# A nanobody interface with a bacterial peptidyl-prolyl cis-trans isomerase

The target was a bacterial peptidyl-prolyl cis-trans isomerase: MKIFKVLSILSIGLLAVSTQAKNVVLHTNYGEIKIALEQEKAPISSQNFLQYSESGFYNGTIFHRVIDGFMVQAGGFEVDMKQKKANAPIHNEANNGLKNLRGTVAMARTSDPHSATSQFFINTVDNDFLNFSAETARGWGYAVFGNVIEGMDVVDKISQVDTGRSGFHRDVPKQEIIIQSVTVE

The starting nanobody, numbered sequentially along its chain: QVQLVESGGGLVQAGGSLRLSCAASGRLRGILFIGWFRQAQGKEREFVATIAWFGFITYYTNSVKGRFTISRDDATNTVYLQMNSLKPEDTAIYYCAASKTTSRELLTRPKSYIYWGQGTQVTVSS

Predicted starting complex, target first:
């Protein structure tokens, strides 16, 4: 008479759930741009960008401002410079230690440091004049919340397009550069 | 090429005001800052103020803060320098200049500005 003790090896495979930073893919008519988000260092800006991405807000928006040797900006305007109505503004996280280096993604805003909504830009060079220096109107800078991990060549192609004036807006691409859809990975 | 044309200089009594204009034209692609420098008789050209061509970033030399305001009209590609509470020491030739630099520390340096206007005289009498 042998009693077998079944040793239940509960392989709860250690969910080394590394909380991986979420990636966002912009599907544009110029190609794909994959952005890794800085969810730990820029939690407010990252969640804000995810909400616009997941709701489809960015679908059909354009890169409406392109400045060669500086940055490319998107996420606020549809074709013909029609501005989309955005959600309430968010707090500026530019004091998070992230720098406006080439390939980083930052929140665009008005002269009010805490006025960012949907618009973002991708730095095409190192832009140290955008970095946080002090919690003042002059010193707040622009909050980096991610970086391009794939498609920086697409960003560089966008930066080289011909631009001109559209009404009171300068540096508007003459060829429409459209975010067709956005996926979150 | 970029062309910069200053106007609005002249003679004014101490405590008075002038508004300088800098009309920018030509191939403005890649210009990031337009600013003002000045050169008094027998002195080197010195930084006064600069404004981002695309946004809200401005820098001023300490001696003009609170008295001078730099601004921009995007419809006319014009940068303005509103000079209030003028002093005799503000007497100089004022130059408009354009830069492509992204370095904060270089924005006050004449050598980082690649296009220059011909200058406009400002004379402040005591």
């Amino acid at each position: 008479m042998k009693i077998f003790k079944v040793l239940s090896i509960l392989s709860i495979g250690l969910l080394a759930v590394s909380t991986q930073a979420k990636n966002v893919v912009l599907h544009t008519n110029y190609g794909e741009i994959k952005i890794a988000l800085e969810q730990e260092k820029a939690p407010i800006s990252s969640q804000n960008f995810l909400q616009y991405s997941e709701s489809g807000f960015y679908n059909g928006t354009i890169f409406h401002r392109v400045i060669d040797g500086f940055m490319v900006q998107a996420g606020g305007f549809e074709v013909d410079m029609k501005q989309k109505k955005a959600n309430a503004p968010i707090h500026n996280e530019a004091n998070n230690g992230l720098k406006n280096l080439r390939g980083t993604v930052a929140m665009a805003r008005t002269s009010d440091p805490h006025s960012a909504t949907s618009q973002f830009f991708i730095n095409t060079v190192d832009n140290d004049f955008l970095n946080f220096s002090a919690e003042t109107a002059r010193g707040w800078g622009y909050a980096v919340f991610g970086n391009v991990i794939e498609g920086m060549d697409v960003v560089d192609k966008i930066s080289q397009v011909d631009t001109g004036r559209s009404g009171f807006h300068r540096d508007v691409p003459k060829q429409e550069i459209i975010i067709q859809s956005v996926t979150v990975e | 090429q970029v062309q910069l044309v200053e106007s609005g200089g002249g003679l004014v009594q101490a405590g008075g005001s002038l508004r300088l204009s800098c009309a920018a034209s030509g191939r403005l692609r890649g210009i990031l800052f337009i600013g003002w420098f000045r050169q008094a008789q027998g002195k080197e050209r010195e930084f006064v103020a600069t404004i981002a061509w695309f946004g809200f970033i401005t820098y001023y030399t300490n001696s003009v803060k609170g008295r001078f305001t730099i601004s921009r009209d995007d419809a006319t590609n014009t940068v303005y320098l509103q000079m209030n509470s003028l002093k005799p020491e503000d007497t100089a030739i004022y130059y408009c200049a354009a830069s492509k630099t992204t370095s904060r520390e270089l924005l006050t340096r004449p050598k980082s500005y690649i296009y220059w206007g011909q200058g406009t005289q400002v004379t402040v009498s005591s």

All structures and binding outcomes described here were predicted by computation, not measured.

## The hydrophobic face around target F70 and F129

The first step combined L32N in CDR1 with I57V in CDR2. Binder L32 had rested on target F70, and I57 on target F129 and Y142. With both introduced, predicted binding was looser. No reliable pose emerged; a polar amide may have suited the F70 ring poorly, but neither replacement was isolated.

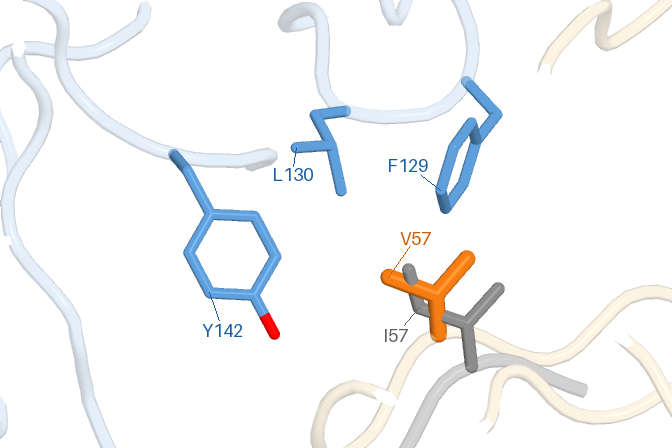
I57V near target F129, L130 and Y142, with the old side chain gray, the new one orange and target residues blue. Each close-up shows one of several predicted models, with close polar atoms joined by dashes; a bond that most other predictions lack is treated as absent in the text.

F54L and Y59W came next, both in CDR2. F54 had lain against target R65, I67, F70 and F129, whereas Y59 only grazed F129. The pair made the nanobody a much weaker predicted binder, with no dependable placement. Leucine possibly covered too little of this broad patch, or tryptophan crowded its edge.

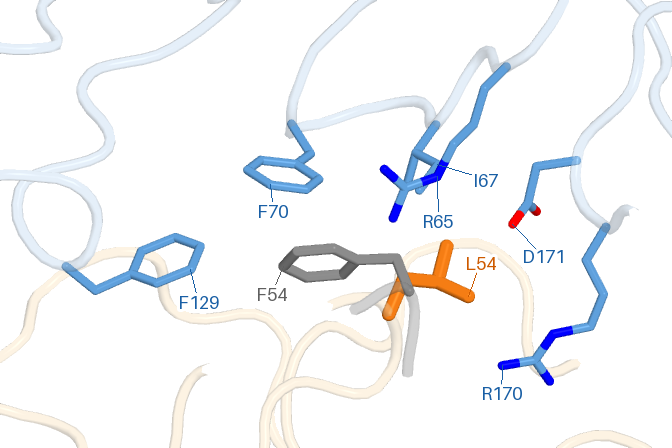
F54L among target R65, I67, F70 and F129.

F33W was paired with T102I in CDR3. F33 had touched target F129, while T102 met target V125, N127 and F129 and hydrogen-bonded to the D126 backbone. Predicted affinity fell sharply, and the pose became uncertain. Isoleucine lacks threonine's hydroxyl, although the larger ring at 33 could also have been responsible.

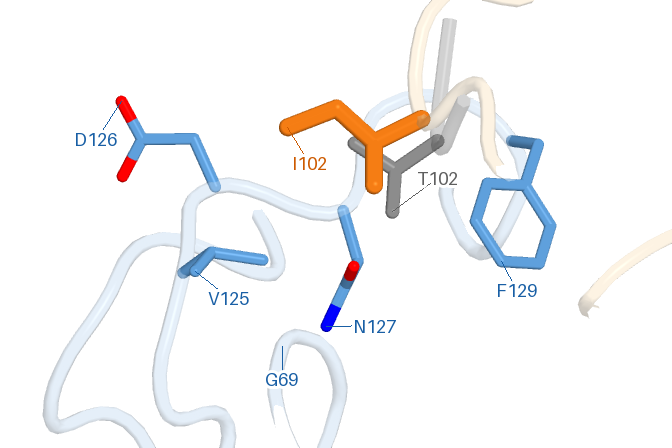
T102I beside target V125, D126, N127 and F129.

## CDR1 beside target D68

G30Y replaced a glycine that had brushed target D68. Introducing it gave far looser binding in the model, and no trustworthy pose. The loop may have lacked room for a ring, or depended on glycine's backbone flexibility.

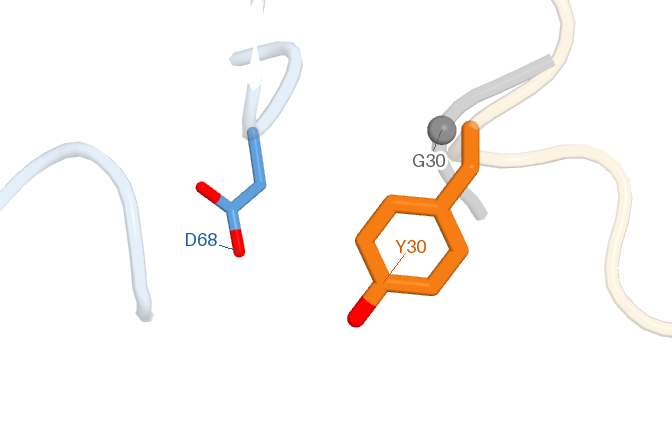
G30Y next to target D68.

R29F altered the neighbouring arginine, which had formed a salt bridge with target D68 and a hydrogen bond to the V161 backbone. This swap left a weaker predicted binder that could not be confidently placed. Phenylalanine can make neither interaction, which probably explained the loss.

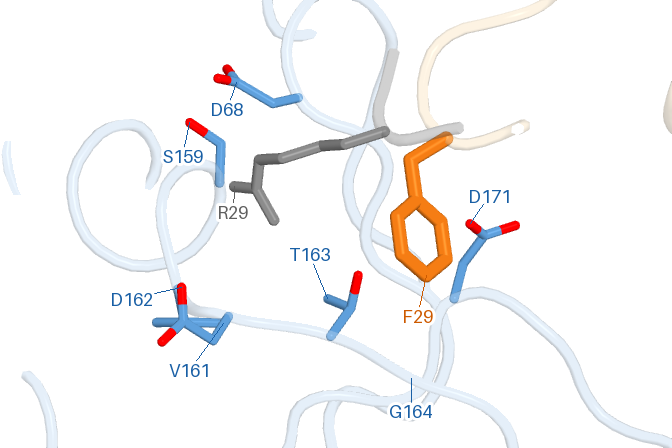
R29F near target D68 and V161.

R29Y changed the same arginine, together with Y59H at the margin of target F129. Computed affinity went down, again without a settled pose. A hydroxyl seemed a poor substitute for arginine's charged group, though the histidine may have contributed.

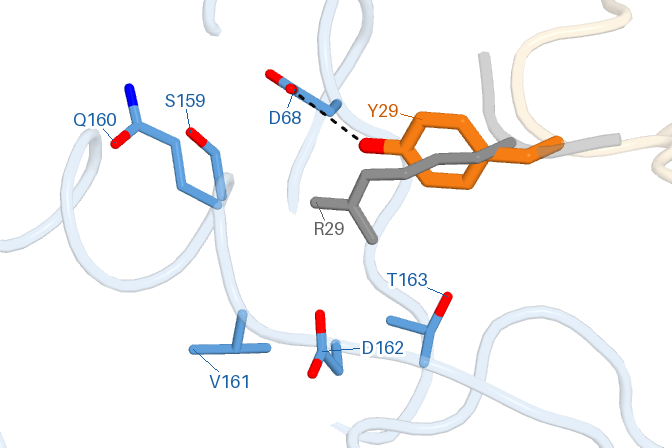
R29Y near target D68 and V161.

## CDR3 and the flanking loops

R104Y replaced a CDR3 arginine that had lain on target F129 and hydrogen-bonded to the backbone of F129 and N131, while its own backbone bonded to target D128. With tyrosine introduced, modelled binding was much looser. No credible pose remained, plausibly because a rigid ring could not reproduce arginine's reach and multiple hydrogen-bond donors.

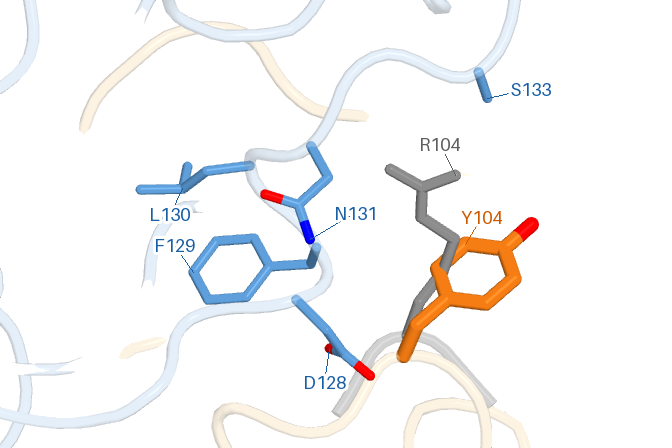
R104Y beside target D128, F129 and N131.

I57Y and T102M enlarged two residues on target F129, the first also touching Y142 and the second bonding to the D126 backbone. The nanobody ended up a far weaker predicted binder, its position unresolved. Crowding or the missing hydroxyl could each have accounted for this.

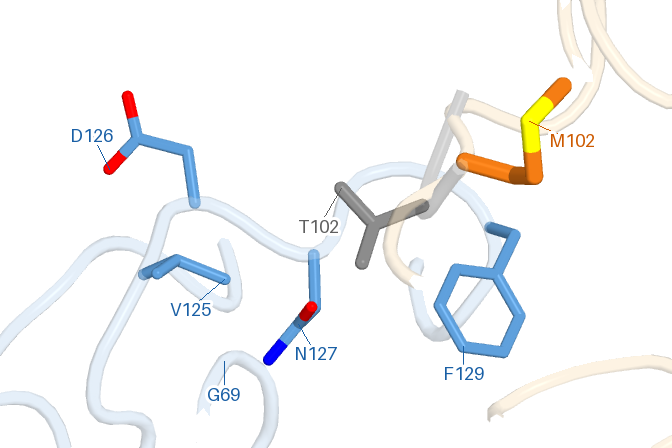
T102M beside target V125, D126, N127 and F129.

F56N changed a CDR2 ring that had contacted target T110 and S111. Predicted affinity stayed about the same. Asparagine kept only the S111 contact, suggesting that the ring added little against these small polar residues. The parent sequence, the best design so far, remained the starting one.

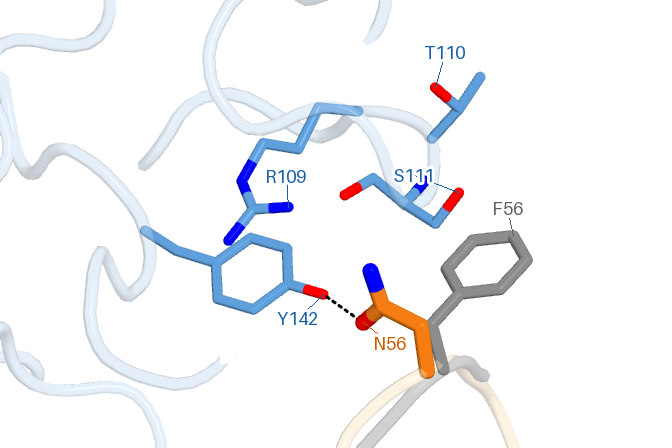
F56N near target T110 and S111.

R29Q and T102V altered the residues that bonded to target D68 and V161, and to D126, respectively. Introducing them loosened predicted binding greatly and left no convincing pose. Valine preserves threonine's shape without its hydroxyl, and glutamine lacks arginine's charge, so either polar loss might have mattered.

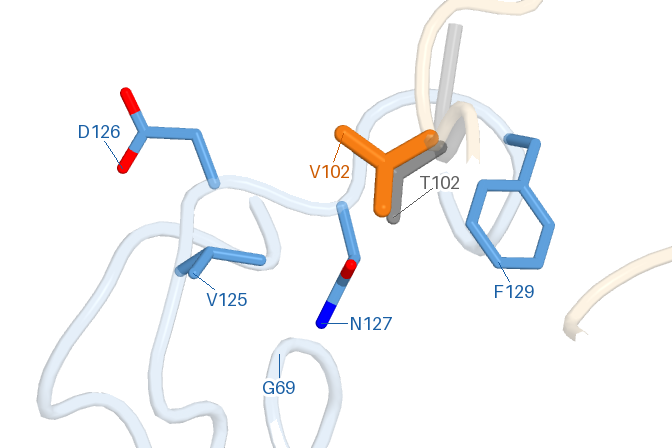
T102V beside target V125, D126, N127 and F129.

F33L was combined with T102M, again changing two contacts with target F129. The result was a weaker binder in the prediction, with no reliable geometry. Every replacement of T102 had removed its hydroxyl, but each had a companion, so the hydroxyl's importance remained an inference.

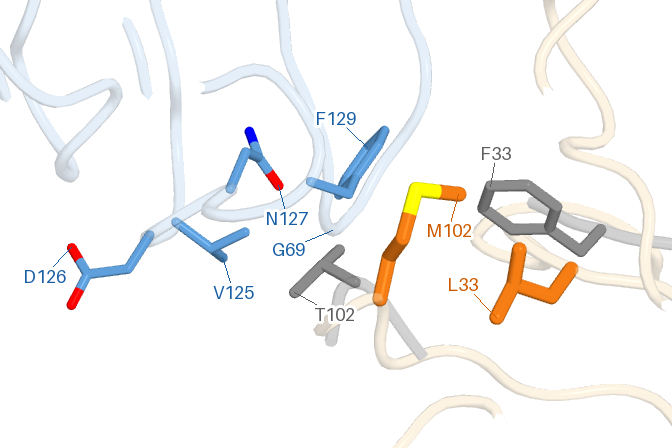
T102M and F33L, with target V125, D126, N127 and F129.

## CDR2 between target R65, R138 and Y142

L28T changed a CDR1 residue with no steady target contact, and the accompanying G55A a CDR2 glycine that skimmed target R65. Predicted affinity went up, and this variant became the parent sequence. T28 made no lasting contact, whereas A55 packed against target Y142. Binder F54 traded target F129 for D171, and the F56 backbone bonded to Y142. Binder N77 gained a hydrogen bond to target R170, while W53 lost its own and R72 no longer lay near that like charge. The added methyl may have reseated CDR2, although a contribution from L28T could not be excluded.

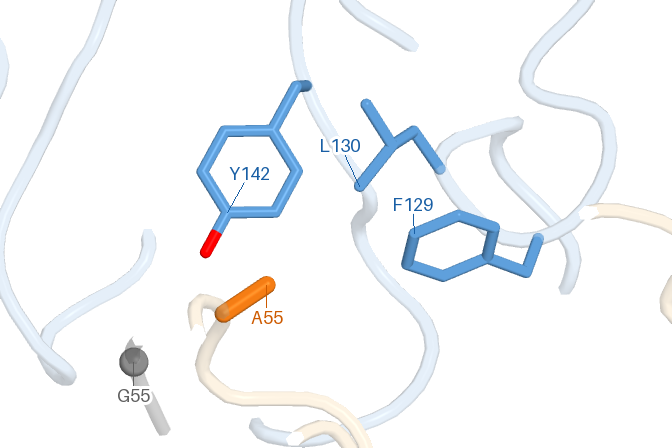
G55A near target F129, L130 and Y142.

F54L was then paired with S103G. In the new parent sequence, F54 touched target R65, I67, F70 and D171, and S103 in CDR3 made only glancing contact with target D128. Introducing both gave much looser predicted binding and no secure pose. The recurrence with F54L suggested a need for the ring, though glycine might also have destabilized CDR3.

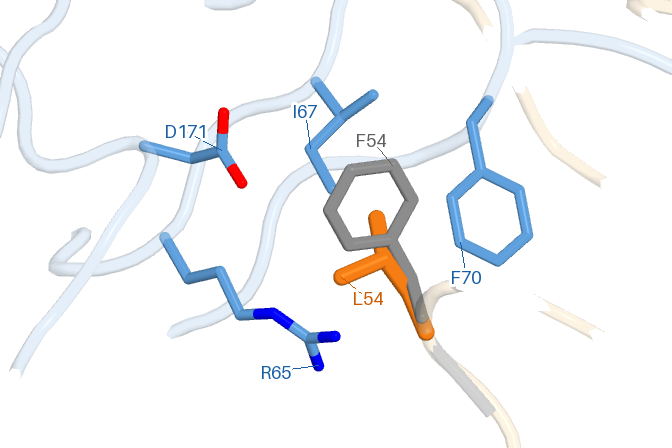
F54L among target R65, I67, F70 and D171.

F56L and Y59P followed. F56 had touched target T110 and S111 and bonded through its backbone to Y142; Y59 now hydrogen-bonded to the target's F129 backbone. These swaps produced a weaker modelled binder. L56 retained only S111, P59 had no steady contact, and F54 shifted from target R65, I67 and D171 to F129, although CDR3 gained contacts with target V125 and F129. Since position 56 had earlier tolerated asparagine, distortion by proline seemed the likelier cause.

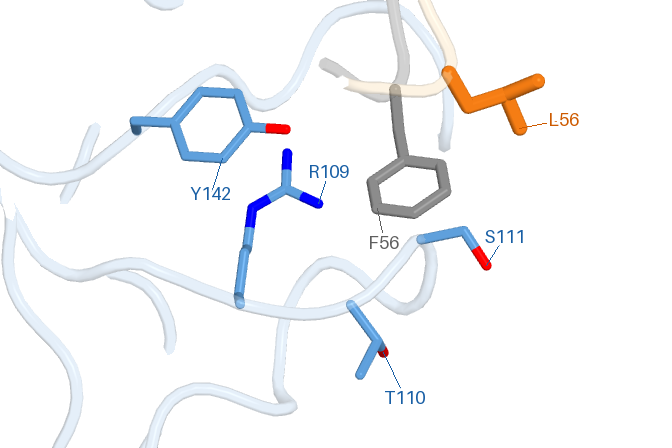
F56L near target T110, S111 and Y142.

T58D replaced a threonine that had scarcely reached target R138. Computed affinity rose, and the replacement was carried forward. D58 packed against R138 and formed a salt bridge with it. As this was the only change, charge complementarity was the likely explanation.

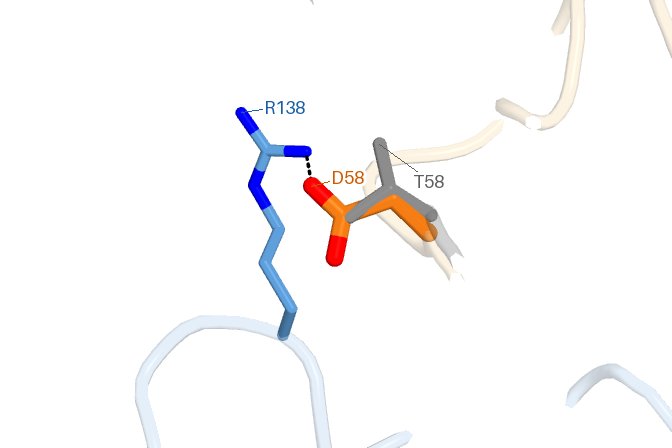
T58D facing target R138.

W53L was combined with I57V. W53 by then had no persistent target contact, while I57 touched target F129, L130 and Y142. With both introduced, predicted binding was tighter, giving a new parent sequence. L53 also lacked steady contact and V57 kept only F129, so the contacts did not explain the gain. Valine's acceptance here cast suspicion on L32N in the first step, albeit in a different background.

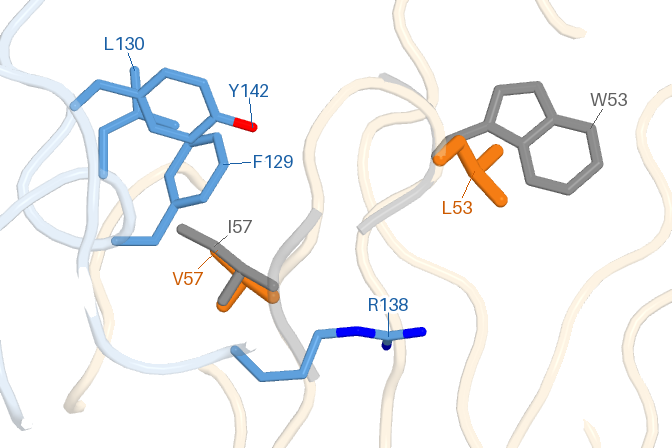
I57V and W53L, with target F129, L130, R138 and Y142.

R29G and D58M removed two charges. R29 now hydrogen-bonded to target T163 and the V161 backbone, and D58 paired with target R138. The nanobody became a weaker predicted binder. G29 made no steady contact, M58 touched R138 without a salt bridge, and binder F56 moved from target T110 to A137 and R138. Either lost polar interaction could have been responsible.

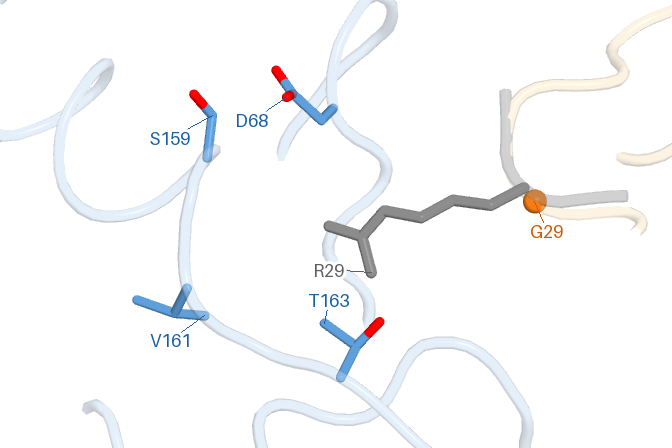
R29G near target V161 and T163.

## The interface as a whole

The best design carried L28T, W53L, G55A, I57V and T58D. It was predicted to bind far better than the starting nanobody, with a confidently modelled interface.

Its sequence was: QVQLVESGGGLVQAGGSLRLSCAASGRTRGILFIGWFRQAQGKEREFVATIALFAFVDYYTNSVKGRFTISRDDATNTVYLQMNSLKPEDTAIYYCAASKTTSRELLTRPKSYIYWGQGTQVTVSS

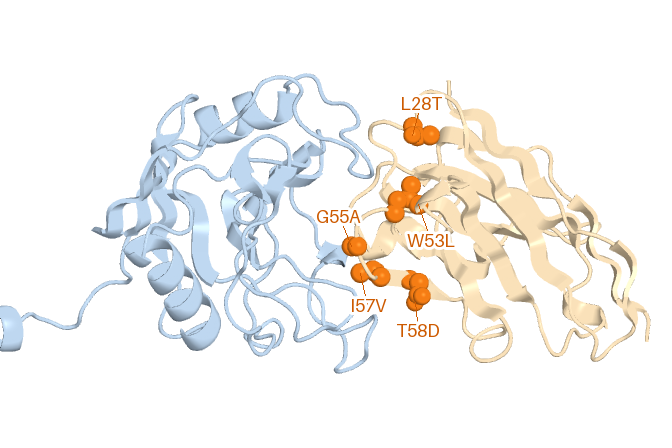
The final complex, with the target pale blue, the binder pale orange and side chains that differ from the start as orange spheres.

The predictions favored hydrophobic contacts held within a rim of polar ones. Binder L32 covered target F70, F33 and V57 met target F129, and the F54 ring lay on target R65 and I67. A small alanine at 55 suited target Y142, and an acid at 58 complemented target R138. Arginines at 29 and 104 and threonine at 102 supplied hydrogen bonds, largely to the target's backbone. Position 56 appeared more permissive.

The predictions argued against aromatic rings at 29, 30 and 104. Less certainly, because these replacements came in pairs, they also disfavored leucine at 54, proline at 59, a polar residue at 32, resizing F33, and losing the hydroxyl at 102 or the charge at 58.